# Designing a minibinder for the edge of a beta helix

A leucine sits in the middle of a run of hydrophobic residues on one strand of our target, a right-handed beta helix domain-containing protein from Bacillaceae. Charged and polar loops surround this strand, and a 71-residue minibinder lies against it. All structures and binding effects described here are model predictions, not experimental findings.

Target sequence: MHSNDLVGNRQGILIILGTPDTLIEDNRITAGEDSKAGIEVRNAPGTKLQGNHITGGTEEFWPIRLSEDRGTDGRGKGIPSGIRIEGNVIRQAANGIRIDAGEDLSMVENVVDGIDGAELRVAEGIKVSRSAN

Starting binder: SEYRERFEAFIASLPGSVDPELIAILDAVFDEVVEDLGEDVDSVIFNVPSSGITYRLYLDEDGNFQLERLQ

This is the structural model for those sequences.
């Protein structure tokens, strides 16, 4: 998947259950009051989030969130692996990027601006390679 | 919720030849979306292990569930 224009989508995109090598590129997400994540990546190895524009939401909203996949019926359990978060623009949202699980994670040239809460939250012990956000 | 009724109608509309594992995953995905992300999620991308096929479950502009095969 290369591009989605998700105008009016409150929670956006969820990628789970072992989905491989997915490109989420140039989406526009305007979150509503019930949204908790704009783009959430769980067990989805090789996911690249590139050039997405995310705004809105309430105090619980995280434009980009990486979390553990508990799986479905014992299948697809895992963590985000090989994830690239590049050139995204997060403006006028309650929070920025939240990483609760993952390995082989990279963040490059993201813009996080106009945030009231946390611009970046990384759970203890998770390593993220960063350059210019 | 209004989405549950629409989702159940969508599942009922699928041809009988559809992979049963896909049906089971769709049911579990919908329940998980409601629990974890609320009813505002409108695009879910997942893989069905038995076939290796990646799907996108989403709401179209009329609010109807659609299933798109990505691979």
């Amino acid at each position: 998947m290369h591009s989605n224009d998700l105008v009016g989508n409150r929670q956006g995109i969820l990628i789970i259950l072992g989905t491989p090598d997915t490109l989420i590129e140039d989406n526009r997400i305007t979150a509503g009051e019930d949204s908790k994540a704009g783009i959430e990546v769980r067990n989805a190895p090789g996911t690249k989030l590139q050039g997405n524009h995310i705004t809105g939401g309430t105090e619980e909203f995280w434009p980009i969130r990486l979390s553990e996949d508990r799986g479905t019926d014992g299948r697809g359990k895992g963590i985000p692996s090989g994830i690239r978060i590049e050139g995204n623009v997060i403006r006028q949202a309650a929070n920025g990027i939240r990483i609760d699980a993952g390995e082989d994670l990279s963040m490059v040239e993201n813009v996080v601006d106009g945030i009231d809460g946390a611009e970046l939250r990384v759970a203890e012990g998770i390593k993220v390679s960063r350059s210019a956000n | 919720s209004e989405y549950r009724e629409r989702f159940e109608a969508f599942i009922a509309s699928l041809p009988g030849s559809v992979d049963p594992e896909l049906i089971a995953i769709l049911d579990a995905v919908f329940d998980e979306v409601v629990e974890d992300l609320g009813e505002d999620v409108d695009s879910v991308i997942f893989n069905v292990p038995s076939s290796g096929i990646t799907y996108r479950l989403y709401l179209d502009e009329d609010g109807n569930f659609q299933l798109e095969r990505l691979q």

In the starting complex, the binder's first strand pairs with target G12, L14 and I16 through backbone hydrogen bonds. Its second helix lies alongside, reaching target L14 and several arginines. Each variant is compared with the reference, the best design up to that point.

## The helix tip and the binder's sheet

L37F, near the end of the binder's second helix, is predicted to bind far better than the starting design. The leucine touches only target L14, whereas the phenylalanine also rests against target G12, I13 and A37. A broad ring probably covers this nonpolar surface more fully, especially where glycine leaves room. L37F becomes the reference.

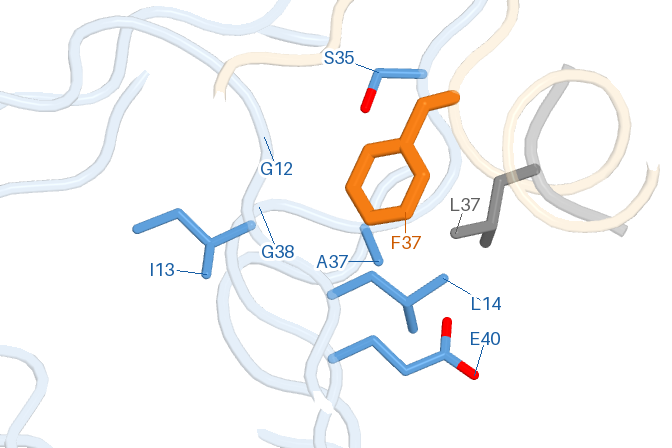
Binder L37F beside target G12, I13, L14 and A37, with the old side chain gray, the new one orange and target residues blue. Here and below, any dashes link polar atoms that lie close in one sampled model; the description keeps to bonds found in a majority of the models.

There is reason to expect that N47R, on the binder's first strand, weakens binding. Both residues touch target T19 and make a backbone hydrogen bond to it. Arginine adds contact with target G18 but finds no salt bridge, while binder F37 loses target G12. The long, charged side chain seems to gain too little here, and N47 stays.

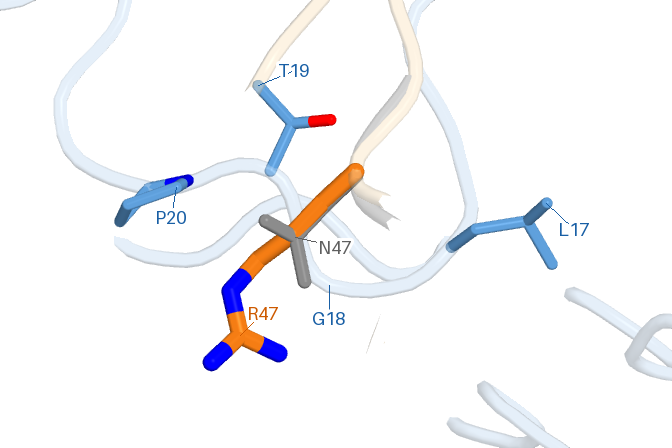
Binder N47R near target G18 and T19.

Against the reference, T54R on the second strand is predicted to make a much poorer binder. Threonine scarcely reaches the target, while arginine lies against target T19 and P20 and hydrogen-bonds to the backbone of target P20 and D21. However, the binder shifts, losing the salt bridge from its E21 to target R75 and the backbone bond from its D36 to target K36. These distant losses may outweigh the local gains.

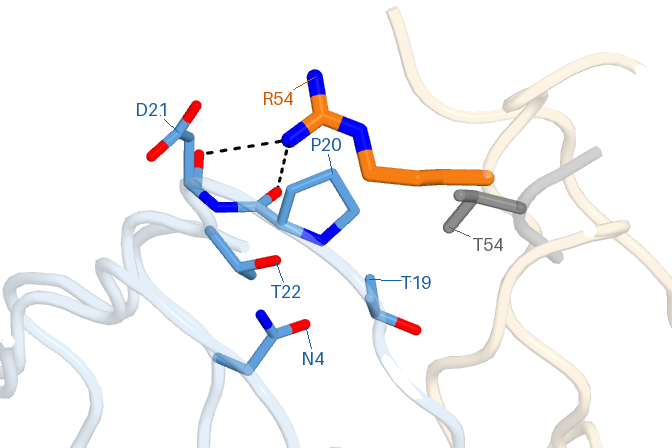
Binder T54R near target T19, P20 and D21.

## The connecting loop and the paired strand

The D40G variant, altered in the loop between helix and strand, is modelled to associate more readily than the reference. Aspartate hydrogen-bonds to target Q11 and the backbone of target G32; glycine keeps only the backbone bond to target G12. The binder resettles: its E39 gains a backbone bond to target K36 and its D36 meets target L14, although its F37 leaves target G12 and I13. Glycine's backbone freedom may let the turn fit better. The reference now carries L37F and D40G.

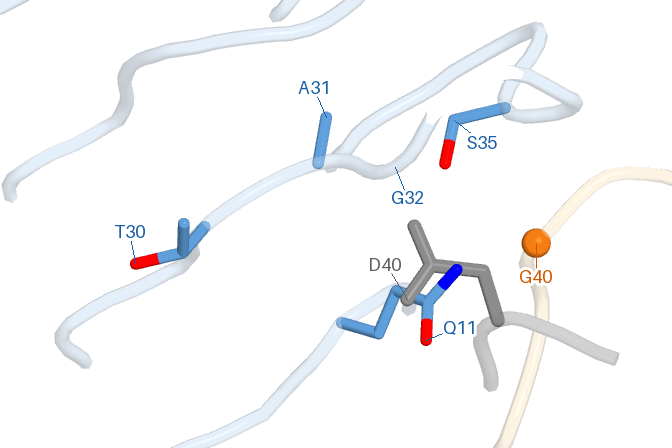
Binder D40G near target Q11, A31, G32 and S35.

For F46Q, on the first strand, the prediction is far worse binding. Phenylalanine rests on target I16 and L17, whereas glutamine only grazes target L17 and T19. The backbone bonds from binder E39 and G40 also disappear. A polar amide is probably a poor substitute for a ring on this hydrophobic patch.

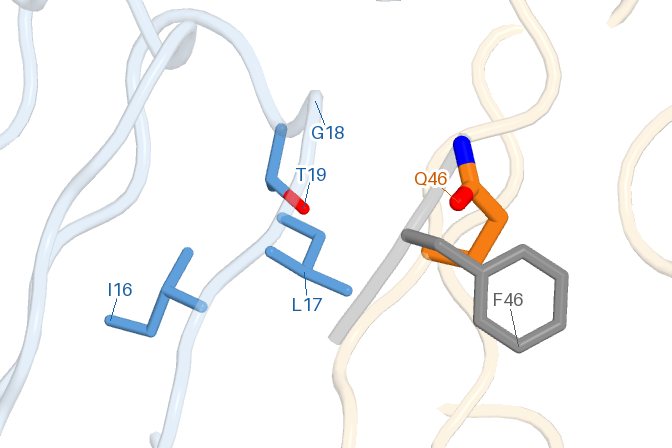
Binder F46Q near target I16, L17 and T19.

We can expect V44T, on the same strand, to weaken binding. Threonine has nearly the shape of valine and touches the same target residues, L14 and I16. The likely cost is chemical: a hydroxyl replaces a methyl between nonpolar side chains, which cannot replace its hydrogen bonds to water.

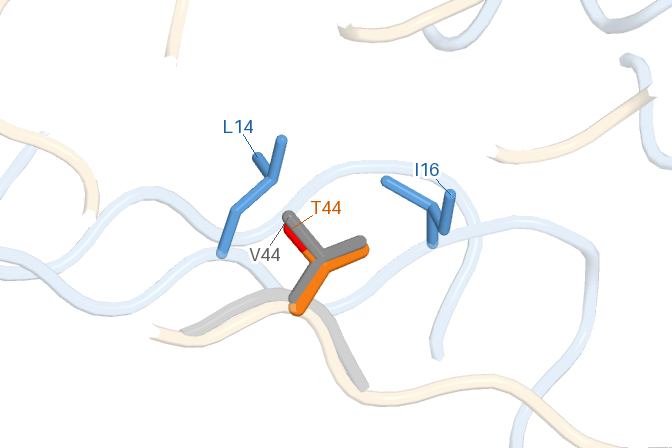
Binder V44T against target L14 and I16.

## The helix end and its charged neighbours

E39R, at the end of the second helix, is predicted to leave the binder much poorer than the reference. Glutamate lies against target K36 and shares a backbone hydrogen bond with it. Arginine keeps the contact but loses the bond, and placing a positive charge beside a lysine plausibly adds repulsion.

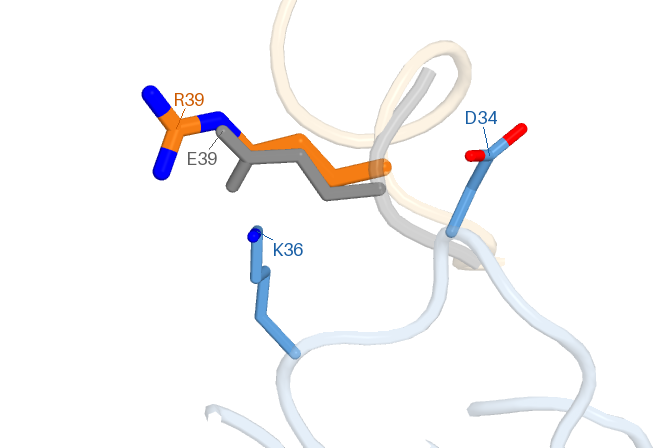
Binder E39R near target D34 and K36.

The D36N variant, about one turn earlier in the helix, is computed to associate as readily as the reference. Aspartate touches target L14 and forms a salt bridge with target R42, but also sits near the negative target E40. Asparagine keeps only the L14 contact. Losing an attraction and a repulsion together may roughly cancel, and D36 is retained.

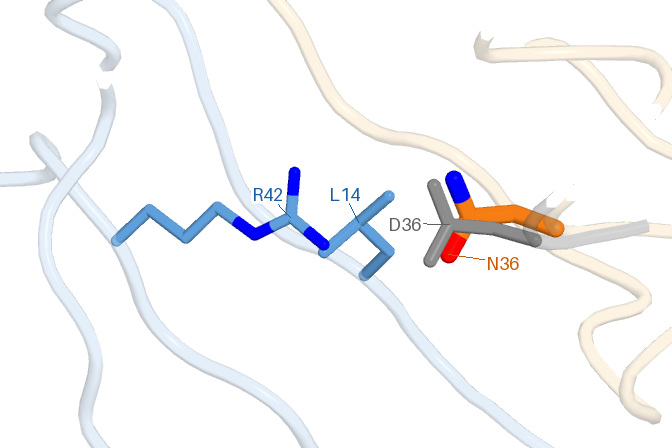
Binder D36N near target L14 and R42.

For E39Q, the predicted result is worse binding. Glutamine preserves both the contact and the backbone bond with target K36, so the contacts alone do not explain the loss. Taken with E39R, it suggests a preference for negative charge near this lysine: neutralizing the charge costs something, and reversing it costs more.

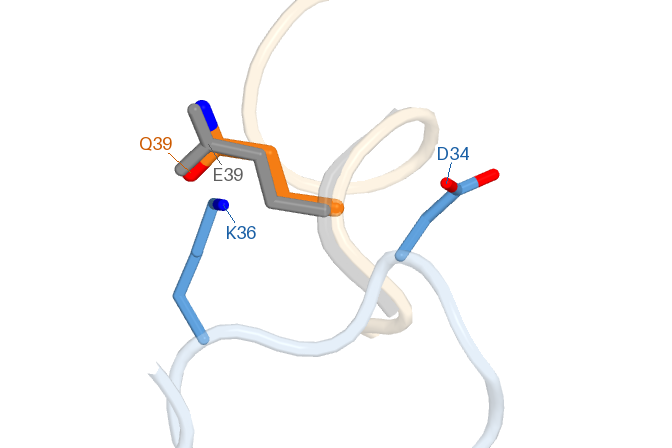
Binder E39Q near target D34 and K36.

## Along the sheet and back to the loop

There is reason to expect that S43Q, on the first strand, makes binding much weaker. Like serine, glutamine touches target I13 and keeps backbone bonds to target G12 and L14. Elsewhere, binder I45 gains a bond to target T19 while binder E39 loses its bond to target K36. The larger side chain may nudge the paired strands, though the local contacts show no clear cause.

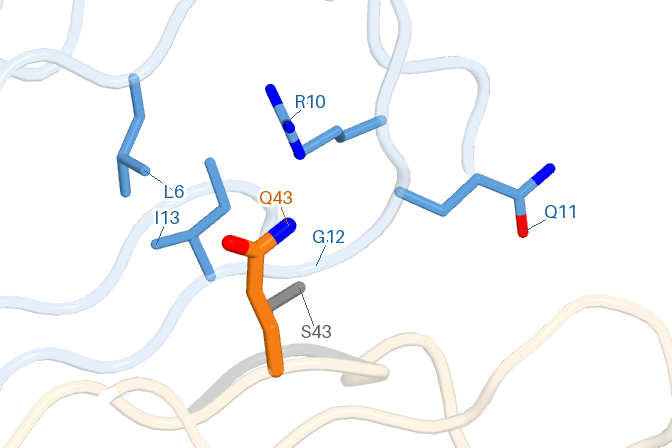
Binder S43Q near target R10, G12 and I13.

Against the reference, R56G on the second strand is predicted to give a better binder. Arginine touches target L6 but holds its positive charge close to target R10. Glycine makes no lasting target contact, and binder V44 loses its contact with target L14. Relief of charge repulsion is the likeliest explanation for the gain. R56G joins L37F and D40G in the reference.

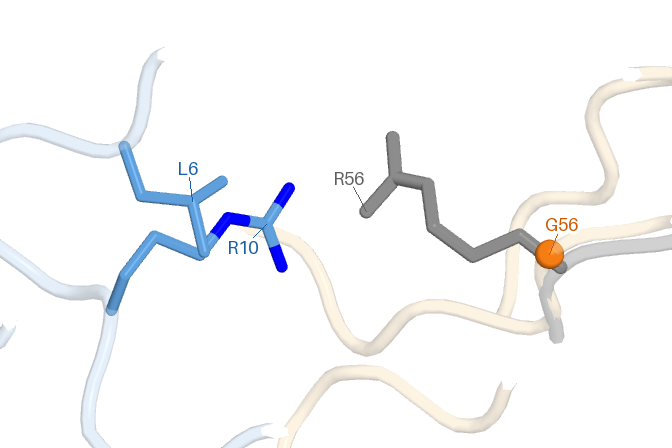
Binder R56G near target L6 and R10.

The V41I variant, changed in the connecting loop, is expected to associate about as readily as the reference. Valine touches target L14, and isoleucine extends this to target G12 and I13, while binder V44 regains target L14. The extra methylene appears to fit, but added contact brings no predicted benefit, so V41 stays.

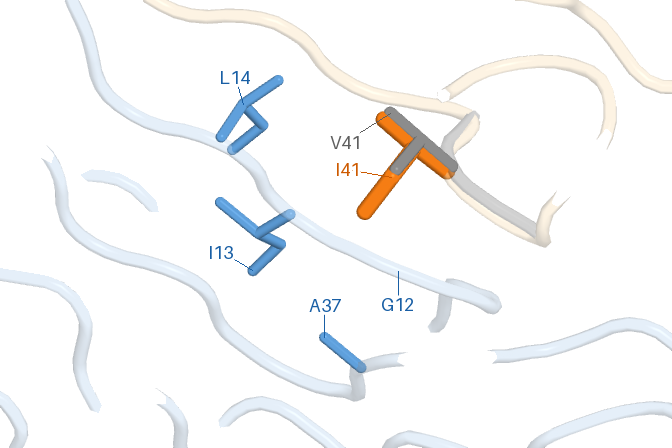
Binder V41I against target G12, I13 and L14.

For F46G, the model predicts worse binding. In this reference the phenylalanine only brushes target I16 and T19, and glycine makes similarly faint contact, but binder V29 loses its hold on target I16. Together with F46Q, this suggests that the ring supports the hydrophobic packing around it, even when it makes little contact itself.

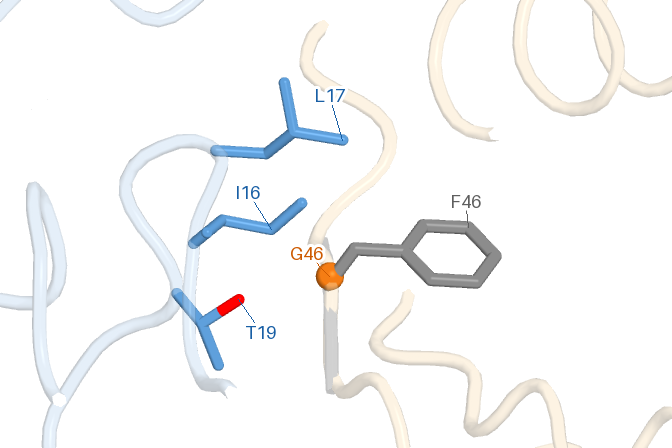
Binder F46G near target I16, L17 and T19.

T54R, now made on the reference containing D40G and R56G, is expected to make binding neither stronger nor weaker. Threonine hardly touches target T19, whereas arginine rests on target T19 and P20 and hydrogen-bonds to target T22 and the backbone of target D21. This time the binder stays in place, which may explain why the earlier penalty is absent. A mutation's effect depends on its background, and T54 is kept.

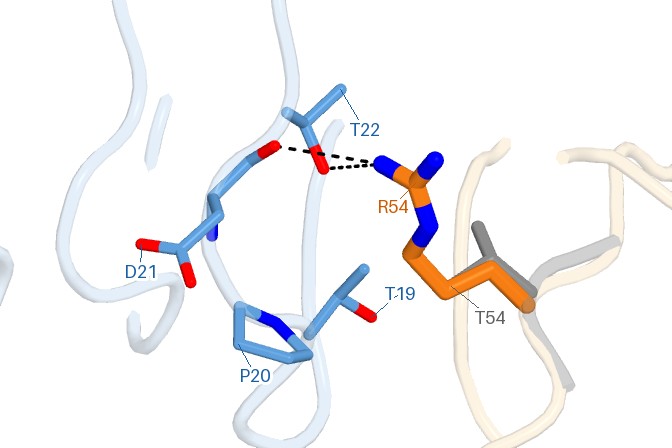
Binder T54R near target T19, P20, D21 and T22.

## The helix face and the turn

V29W, in the middle of the second helix, is predicted to make a far poorer binder than the reference. Valine sits against target I16 and L17, while the much larger tryptophan only skims target L14 and I16. The binder shifts, its D36 leaving target L14 and its E39 losing the backbone bond to target K36. The indole ring probably cannot fit where valine does.

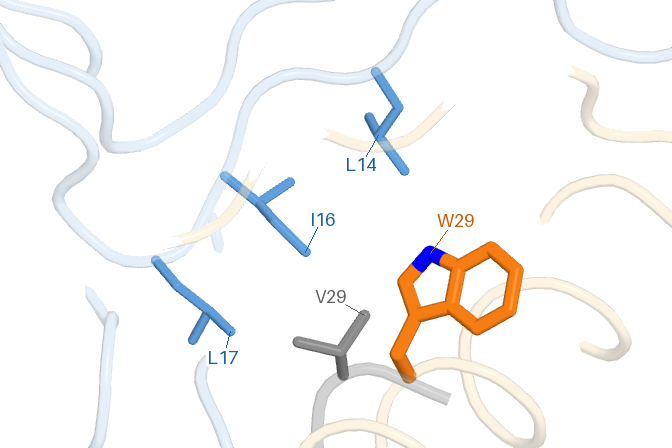
Binder V29W near target L14, I16 and L17.

The D36E variant is modelled to associate far less readily than the reference. Glutamate keeps the salt bridge with target R42 and escapes target E40, but the binder moves, and both this residue and binder V33 lose target L14. Since D36N keeps its L14 contact and is tolerated without the salt bridge, side-chain length seems to matter more than charge here.

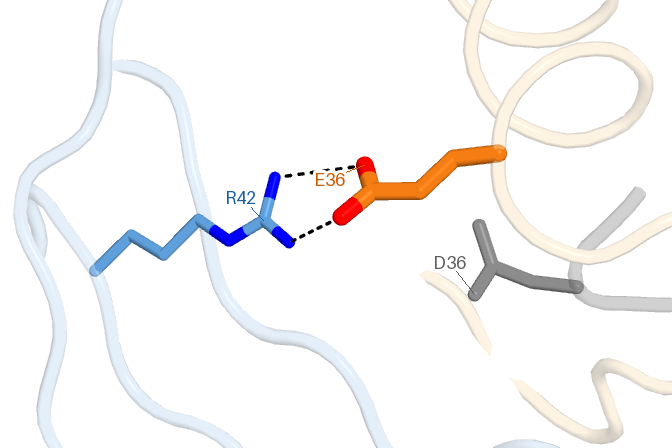
Binder D36E near target R42, with the old binder laid onto the new pose.

For D42S, in the loop just before the first strand, predicted binding is far worse. Aspartate lies against target R10 and hydrogen-bonds to the backbone of target Q11 and G12. Serine touches target Q11 and keeps the G12 bonds, but loses the Q11 bond and the R10 contact. The carboxylate probably anchors this turn, helped by the nearby positive charge.

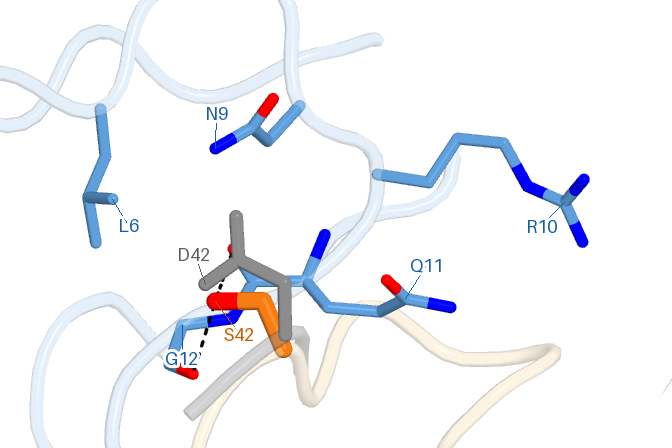
Binder D42S near target R10, Q11 and G12.

There is reason to expect that V29E weakens binding. Glutamate keeps contact with target L17 and gains a salt bridge with target R75, but gives up target I16, while binder V33 loses target L14. An exposed salt bridge apparently does not repay the lost hydrophobic packing. As with V29W, the compact valine is favored.

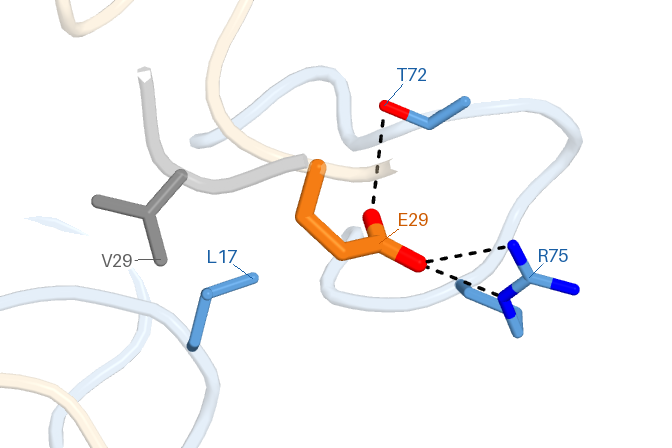
Binder V29E near target L17, T72 and R75, with the old binder laid onto the new pose.

## What this target wants from a binder

The best design overall carries L37F, D40G and R56G. It is predicted to bind far better than the starting design, with a confidently modelled interface.

Final binder: SEYRERFEAFIASLPGSVDPELIAILDAVFDEVVEDFGEGVDSVIFNVPSSGITYGLYLDEDGNFQLERLQ

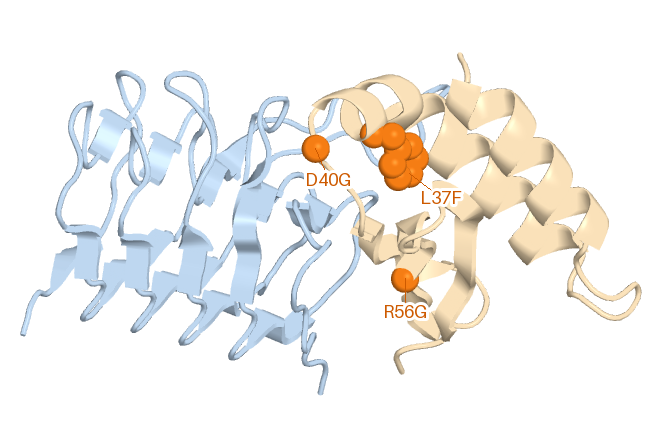
The final complex, with the target pale blue, the binder pale orange and side chains that differ from the start shown as orange spheres.

The predictions favor a binder that extends the target's sheet, with binder S43 and I45 pairing with target G12, L14 and I16. Over target L14, I16 and L17, they favor fitted nonpolar side chains: valine at binder positions 29 and 44, and valine or isoleucine at 41. Phenylalanine is preferred at binder positions 37 and 46, although neither ring is a main target contact in the final model.

Around this core, the predictions favor a short aspartate or asparagine at binder position 36, glutamate at 39 beside target K36, and aspartate at 42 beside target R10. Glycine is favored over aspartate at 40 and over arginine at 56, as are serine over glutamine at 43 and asparagine over arginine at 47.

They disfavor positive charge near target R10 or K36, polar groups on the hydrophobic patch, and larger side chains at binder positions 29, 36 and 43. In these models, a new hydrogen bond or salt bridge does not compensate for disturbing the way the helix and strand sit on the target.